# Substitutions in a minibinder against a Moraxellaceae phage protein

The target is a Moraxellaceae protein of the phage protein (N4 Gp49/phage Sf6 gene 66) family, or possibly one domain of it: MQVITVEFLTSEIVPNGVTFTRLGAKLTHCQIETKSGFVFTGESACVDPSRYNQAMGEKIAYQNALDKMWEPYGLWLSKVLHDKNNPDSPELLGDNNS

The starting design is a minibinder of 94 residues: GEESIREISREEFERLVEEQEALGYPIFYREFDDGSVRVSFYDAEEDTIYLIMIRKDGTITLLRYTIPSDITPQEFKDAYREALSILEEYLASQ

Folding the sequences together gives this model.
């Protein structure tokens, strides 16, 4: 039984693959770009814009994006490993599968 | 893709996990604040996404979502999102 860790997921993010954007007065948006080409997003919003905290907003948005990444990324990697065992189906270019 | 969703016994859940472990591919566990656990894996022999929710009361819900074997990465992500949405709607209706 294998469990994907936060350390592994973080290693799958491309260099400079985490982008934060403030959208309006309350919302922080995070985009995570991965080696597989998957893109994940997460957001956070403060209730009171006078209490907007960029560092906290980024932390929450990043965690929400990362939380979306765990399952689909890991399930996709399971398919990639199977396809490598069948040499006629190299349909994914994942660096950590070489 | 084709989906099915139903409640299963602890014994059937354990058998599914054992079968997936025998294939040597990863099984993913996520715990939620309410004490529930989602177990997920991809069965490449069936081309099927498995999403399993174990609630704190012991109820176990299985969703199977079948995909084309030649699916692209983006299509796989979309299929996963669809499968999860179906599971969440089902659980909310319970």
């Amino acid at each position: 039984m294998q469990v994907i860790t936060v350390e592994f997921l973080t290693s799958e993010i491309v260099p400079n693959g985490v982008t934060f954007t403030r959208l309006g007065a309350k919302l922080t948006h995070c985009q995570i770009e991965t080696k597989s080409g998957f893109v994940f997003t997460g957001e956070s919003a403060c209730v009171d814009p006078s209490r907007y905290n960029q560092a906290m907003g980024e932390k929450i948005a990043y965690q929400n994006a990362l939380d979306k990444m765990w399952e689909p990324y890991g399930l996709w990697l399971s398919k990639v490993l199977h396809d490598k065992n069948n040499p006629d189906s190299p349909e994914l270019l994942g660096d950590n599968n070489s | 893709g084709e989906e099915s969703i139903r409640e299963i016994s602890r014994e059937e859940f354990e058998r599914l996990v054992e079968e997936q472990e025998a294939l040597g591919y990863p099984i993913f566990y996520r715990e939620f604040d309410d004490g529930s656990v989602r177990v997920s894996f991809y069965d490449a022999e069936e081309d099927t996404i498995y999403l399993i929710m174990i609630r704190k009361d012991g109820t176990i819900t299985l969703l199977r979502y079948t995909i084309p074997s030649d699916i692209t990465p983006q299509e796989f992500k979309d299929a996963y999102r669809e499968a999860l949405s179906i599971l969440e709607e089902y659980l909310a209706s319970q």

The site centres on a target helix carrying Glu71, Pro72, Leu75, Trp76, Lys79 and His82, with Phe38 on a nearby strand. The binder meets it with its second helix, two strands and several loops.

All structures and changes in binding here come from computer prediction, and none is measured in a laboratory. Each step makes one substitution in the working design, the best design so far.

## Ser69Gln

How does predicted affinity change with Ser69Gln? It holds steady. This binder loop residue makes a backbone hydrogen bond to the target's Lys79 as either serine or glutamine, which may be why the side chain matters little. Serine stays.

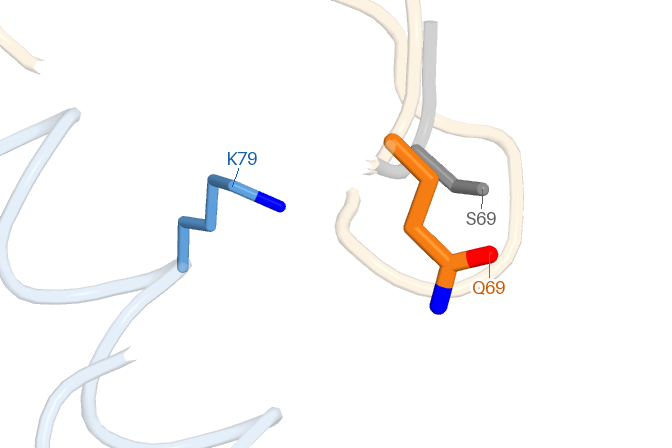
Ser69Gln beside the target's Lys79, with the old side chain in gray, the new one in orange and the target in blue. Only one of the repeated predictions is pictured each time, with dashes for its possible hydrogen bonds; the text counts only contacts that most of the models share.

## Tyr80Trp

Is the Tyr80Trp variant better than the working design, worse, or the same? It is predicted to be about the same. Tyr80, on the binder's second helix, hydrogen-bonds to the target's Glu71 and lies against that residue, Pro72 and Leu75. Tryptophan still meets target Glu71 and Pro72 but loses the hydrogen bond and the leucine contact. A large aromatic ring may therefore be enough here. We keep tyrosine.

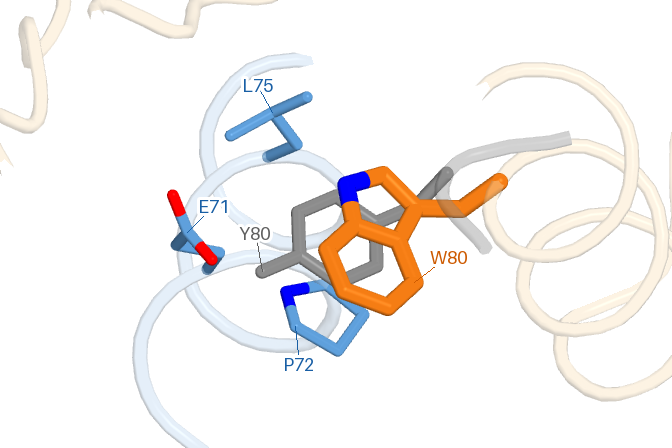
Tyr80Trp with the target's Glu71, Pro72 and Leu75.

## Lys77Phe

Should Lys77Phe be avoided? No, it boosts predicted binding. Lysine, on the binder's second helix, rests against the target's Phe38 and hydrogen-bonds to the backbone of target Val39. Phenylalanine gives up that bond and settles among the target's Ser36, Phe38, Pro72, Tyr73 and Trp76. The binder shifts on the target, and its Arg81 now reaches target Phe38 too.

This patch is rich in aromatic rings, so it plausibly suits a nonpolar ring better than a flexible chain with a charged tip. Phe77 enters the working design.

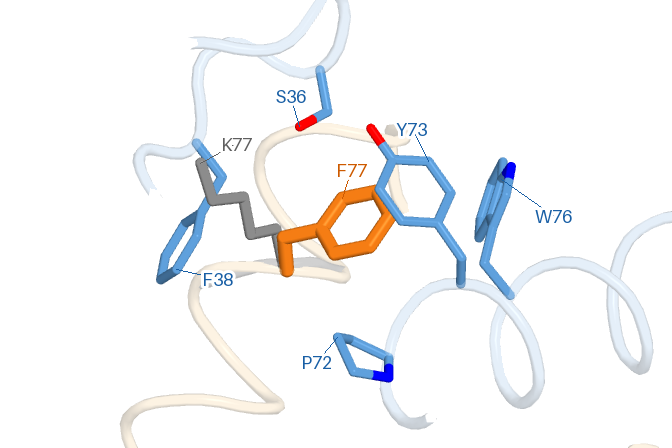
Lys77Phe, with the old binder laid onto the new pose, among the target's Ser36, Phe38, Pro72, Tyr73 and Trp76.

## Asp47Gln

Does Asp47Gln leave affinity intact? Yes, by prediction it does. Aspartate, on the binder's fourth strand, only grazes the target's Lys79, and glutamine finds no lasting partner. Contacts appear elsewhere, including binder Phe77 with target Phe40, but bring no clear benefit. Asp47 remains.

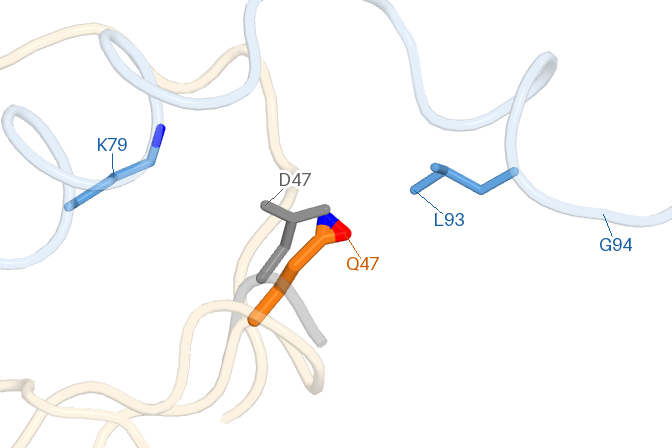
Asp47Gln with the target's Lys79, Leu93 and Gly94.

## Arg38Tyr

Does Arg38Tyr improve or worsen binding? Neither; the prediction looks neutral. Arginine, on the binder's third strand, forms a salt bridge with the target's Glu71, whereas tyrosine leans against that glutamate and hydrogen-bonds to it. Other contacts reshuffle: binder Tyr25 gains target Ser78 and Leu81, for example, while binder Ser40 loses target Glu71. These exchanges may roughly cancel, and we keep arginine.

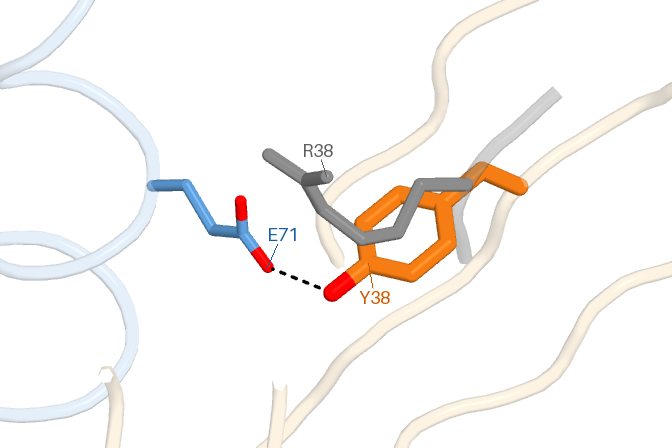
Arg38Tyr beside the target's Glu71.

## Gln74Tyr

Would Gln74Tyr make this a worse binder or a better one? Far better, according to the prediction. Glutamine, on the binder's second helix, just brushes the target's Ser36. Tyrosine lies along the target's Ser36, Gly37 and Phe38. Neighbours on the helix gain contacts too: binder Pro73 with target Ser36, binder Phe77 with target Phe40, and binder Asp78 with target Phe38.

Why might a ring fit here? Glycine has no side chain, so a flat ring can approach its backbone closely while also meeting the adjacent phenylalanine. That may seat the whole helix more snugly. Tyr74 joins Phe77 in the working design.

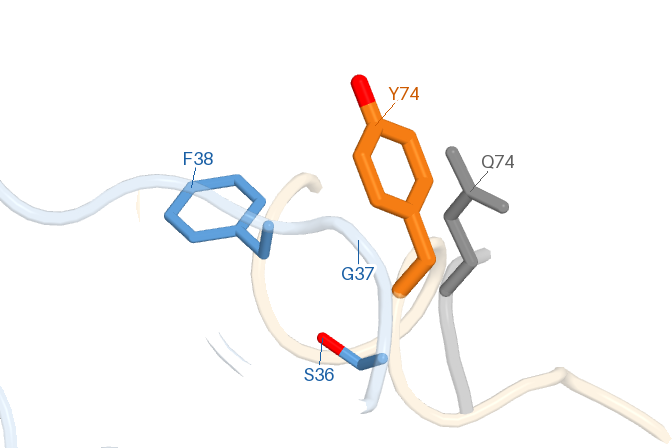
Gln74Tyr with the target's Ser36, Gly37 and Phe38.

## Tyr80Lys

What happens to predicted affinity with Tyr80Lys? It falls sharply. The binder's tyrosine covers the target's Glu71, Pro72 and Leu75 and hydrogen-bonds to the glutamate. With lysine, the binder cannot be placed reliably, so we have no new contacts to read.

You might expect lysine to pair well with that glutamate. But since tryptophan is tolerated without the hydrogen bond, the likelier requirement is a broad ring surface, which lysine lacks. Tyr80 stays.

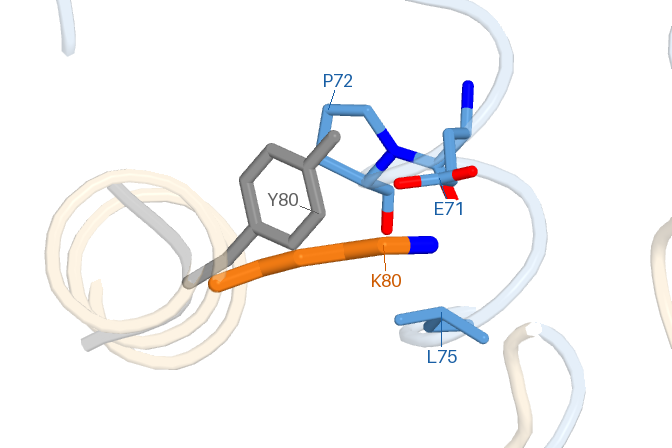
Tyr80Lys, with the variant laid onto the earlier design's pose, beside the target's Glu71, Pro72 and Leu75.

## Arg30Leu

Is Arg30Leu better, worse or the same for binding? The computed result is about the same. Arginine, on the binder's second strand, has no stable contact with the target, and leucine only skims the target's Glu71. Although a few contacts change elsewhere, the position seems too peripheral to matter much. Arginine is retained.

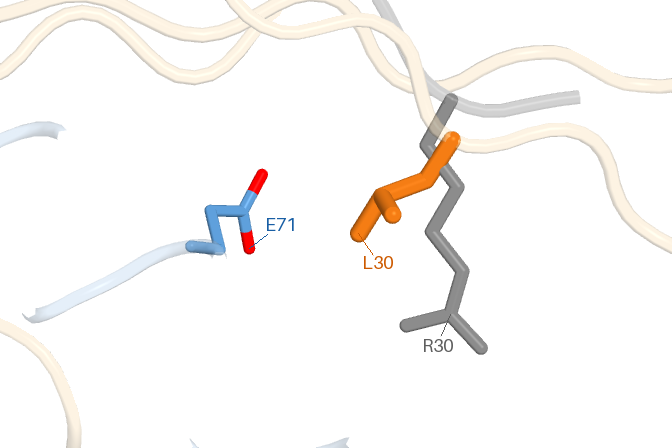
Arg30Leu with the target's Glu71.

## Ile71Pro

Should we steer clear of Ile71Pro? Not necessarily; it is predicted to be neutral. Both residues sit against the target's Lys79 from a binder loop, which apparently accommodates proline's restricted backbone. Binder Pro73 slips away from target Ser36 at no evident cost. We continue with isoleucine.

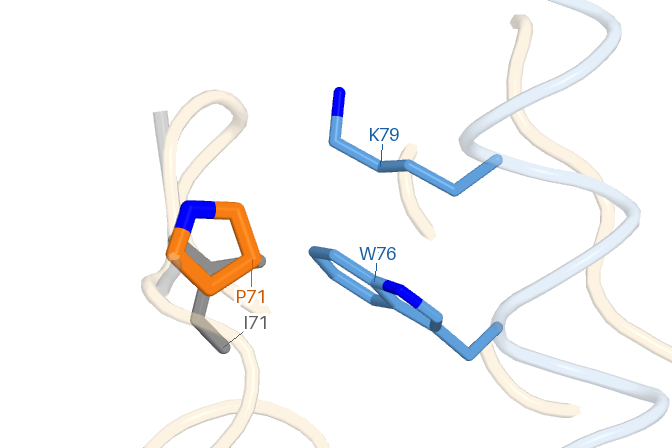
Ile71Pro with the target's Trp76 and Lys79.

## Ala44Pro

Does affinity survive Ala44Pro? Yes, modelled affinity is intact. In this binder loop, proline meets the target's His82 just as alanine does. Binder Tyr25 and Tyr42 pick up target Ser78, while binder Phe76 loses target Lys79, perhaps an even trade. Alanine stays.

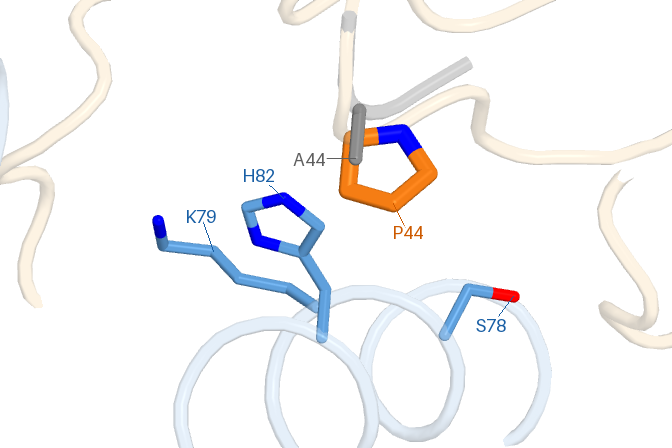
Ala44Pro with the target's Ser78, Lys79 and His82.

## Pro73Ala

Does Pro73Ala help binding or harm it? Neither, in the prediction. Proline, on the binder's second helix, touches the target's Ser36 and Trp76, and alanine keeps only the tryptophan. As with Ile71Pro, the contact with target Ser36 from this position looks dispensable. The working design keeps proline.

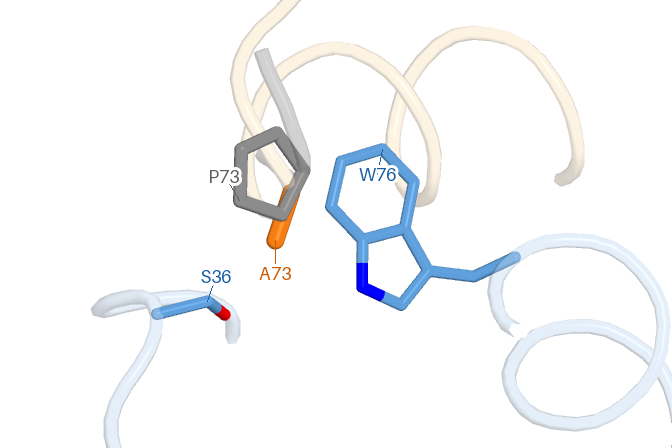
Pro73Ala with the target's Ser36 and Trp76.

## Asp78Gln

Suppose we make Asp78Gln: is the binder worse or better? It is expected to be neither. Aspartate, on the binder's second helix, rests against the target's Phe38, while glutamine hardly reaches it. That contact probably contributes little, and Asp78 remains.

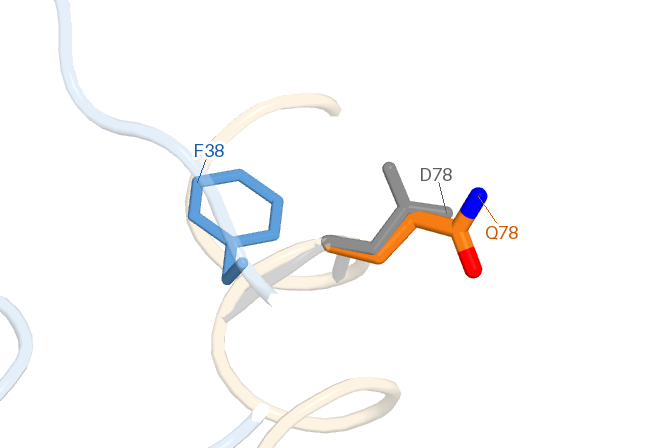
Asp78Gln beside the target's Phe38.

## Asp70Ser

How does predicted affinity respond to Asp70Ser? It stays level. Neither residue in this binder loop makes persistent contact with the target, so removing the charge has no obvious interaction to disturb. We keep aspartate.

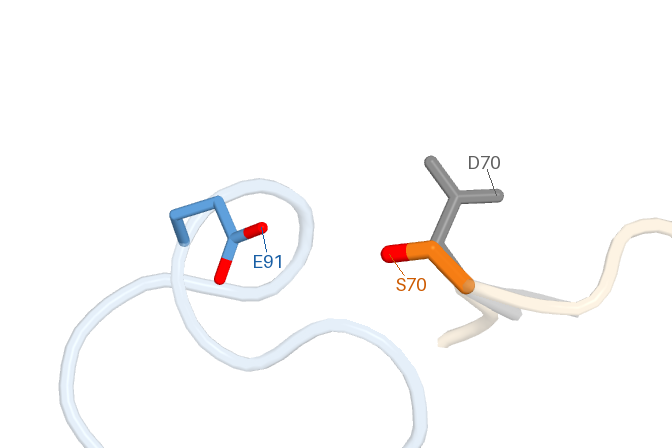
Asp70Ser with the target's Glu91.

## Pro26Asp

How does Pro26Asp compare with the working design? Predicted binding is much the same. Proline, in a binder loop, lies against the target's Met1 and Ser78, and aspartate makes only glancing contact with them. This edge of the interface seems to bear little load. Proline stays.

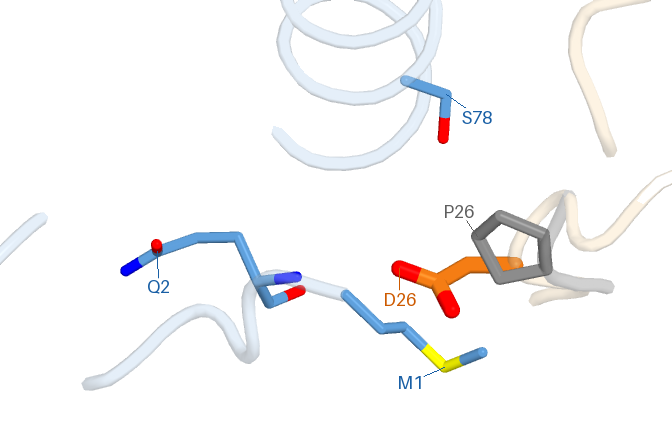
Pro26Asp with the target's Met1, Gln2 and Ser78.

## Asp78Phe

Is Asp78Phe a substitution to avoid? Not necessarily; its computed effect is neutral. Phenylalanine meets the target's Phe38 from the binder's second helix, as aspartate does, and binder Tyr25 gains target Ser78.

Why does this ring earn nothing? Perhaps the binder's Tyr74 and Phe77 already cover the useful surface around target Phe38. That would fit aspartate, glutamine and phenylalanine all faring alike here. Asp78 is retained.

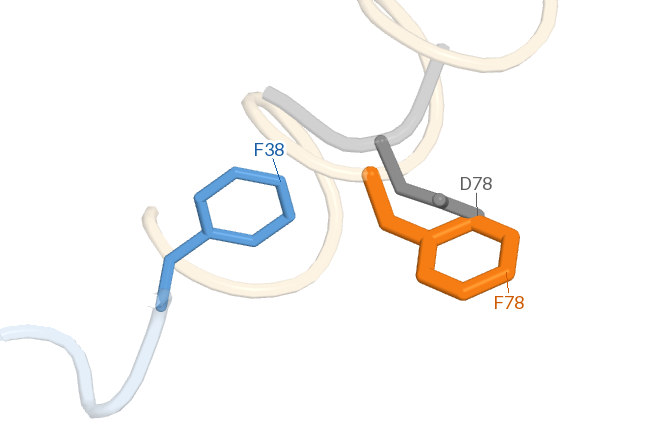
Asp78Phe beside the target's Phe38.

## Asp47Tyr

Is affinity preserved with Asp47Tyr? Yes, it is predicted to be. On the binder's fourth strand, neither aspartate nor tyrosine holds a contact with the target. As with glutamine earlier, the side chain seems to have nothing to grip. The working design is unchanged.

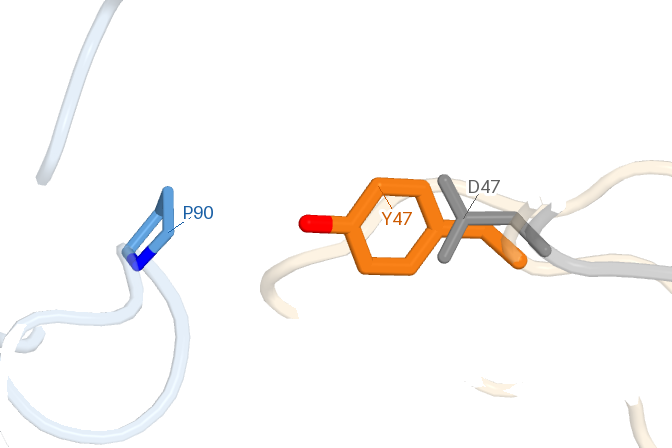
Asp47Tyr with the target's Pro90.

## Phe77His

Does Phe77His improve or worsen binding? It worsens predicted binding. From the binder's second helix, histidine still reaches the target's Phe38, Phe40, Pro72 and Tyr73, but loses phenylalanine's contacts with target Ser36 and Trp76. Binder Tyr74 also lets go of target Ser36, and binder Ser40 of target Glu71.

Histidine is aromatic, but smaller and more polar. Taken with the result for lysine, this suggests that the pocket prefers a hydrophobic ring large enough to span it. Phe77 stays.

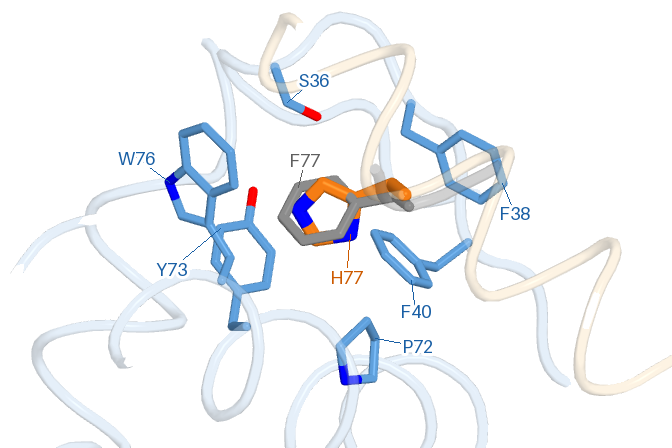
Phe77His among the target's Ser36, Phe38, Phe40, Pro72, Tyr73 and Trp76.

## The resulting design

The best design overall carries Gln74Tyr and Lys77Phe: GEESIREISREEFERLVEEQEALGYPIFYREFDDGSVRVSFYDAEEDTIYLIMIRKDGTITLLRYTIPSDITPYEFFDAYREALSILEEYLASQ

It is predicted to bind far better than the starting design, and its interface is modelled with confidence.

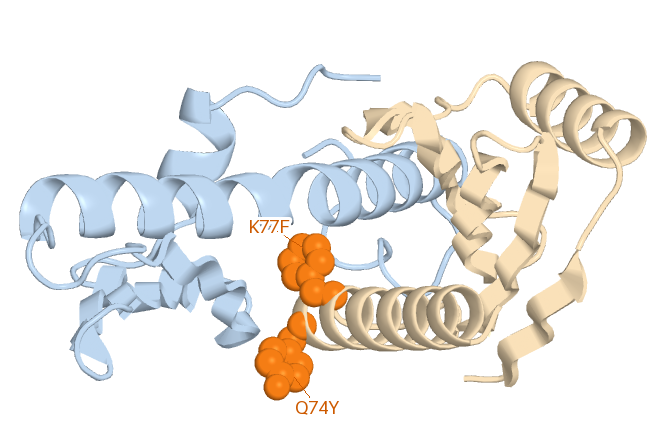
The whole final complex, with the target in pale blue, the binder in pale orange and the side chains from Gln74Tyr and Lys77Phe as orange spheres.

## What does this target want from a binder?

The predictions favor an aromatic face on the binder's second helix. Tyrosine at position 74 covers the target's Ser36, Gly37 and Phe38. Phenylalanine at 77 occupies the pocket lined by the target's Phe38, Phe40, Pro72, Tyr73 and Trp76. Position 80 appears to need a large ring against the target's Glu71 and Pro72, with tyrosine and tryptophan both serving. Binder Phe76 adds contact with the target's Leu75, Trp76 and Lys79, though no step tests its importance.

Around this core, the predictions are tolerant. Binder position 38 can engage target Glu71 through arginine or tyrosine, and the substitutions tried in the binder's loops and at its positions 30, 47 and 78 change little. Rings at 47 and 78 bring no gain, so where a ring sits appears to decide its worth. What the predictions disfavor is lysine at binder position 80, and a charged or smaller, more polar residue, such as lysine or histidine, at 77.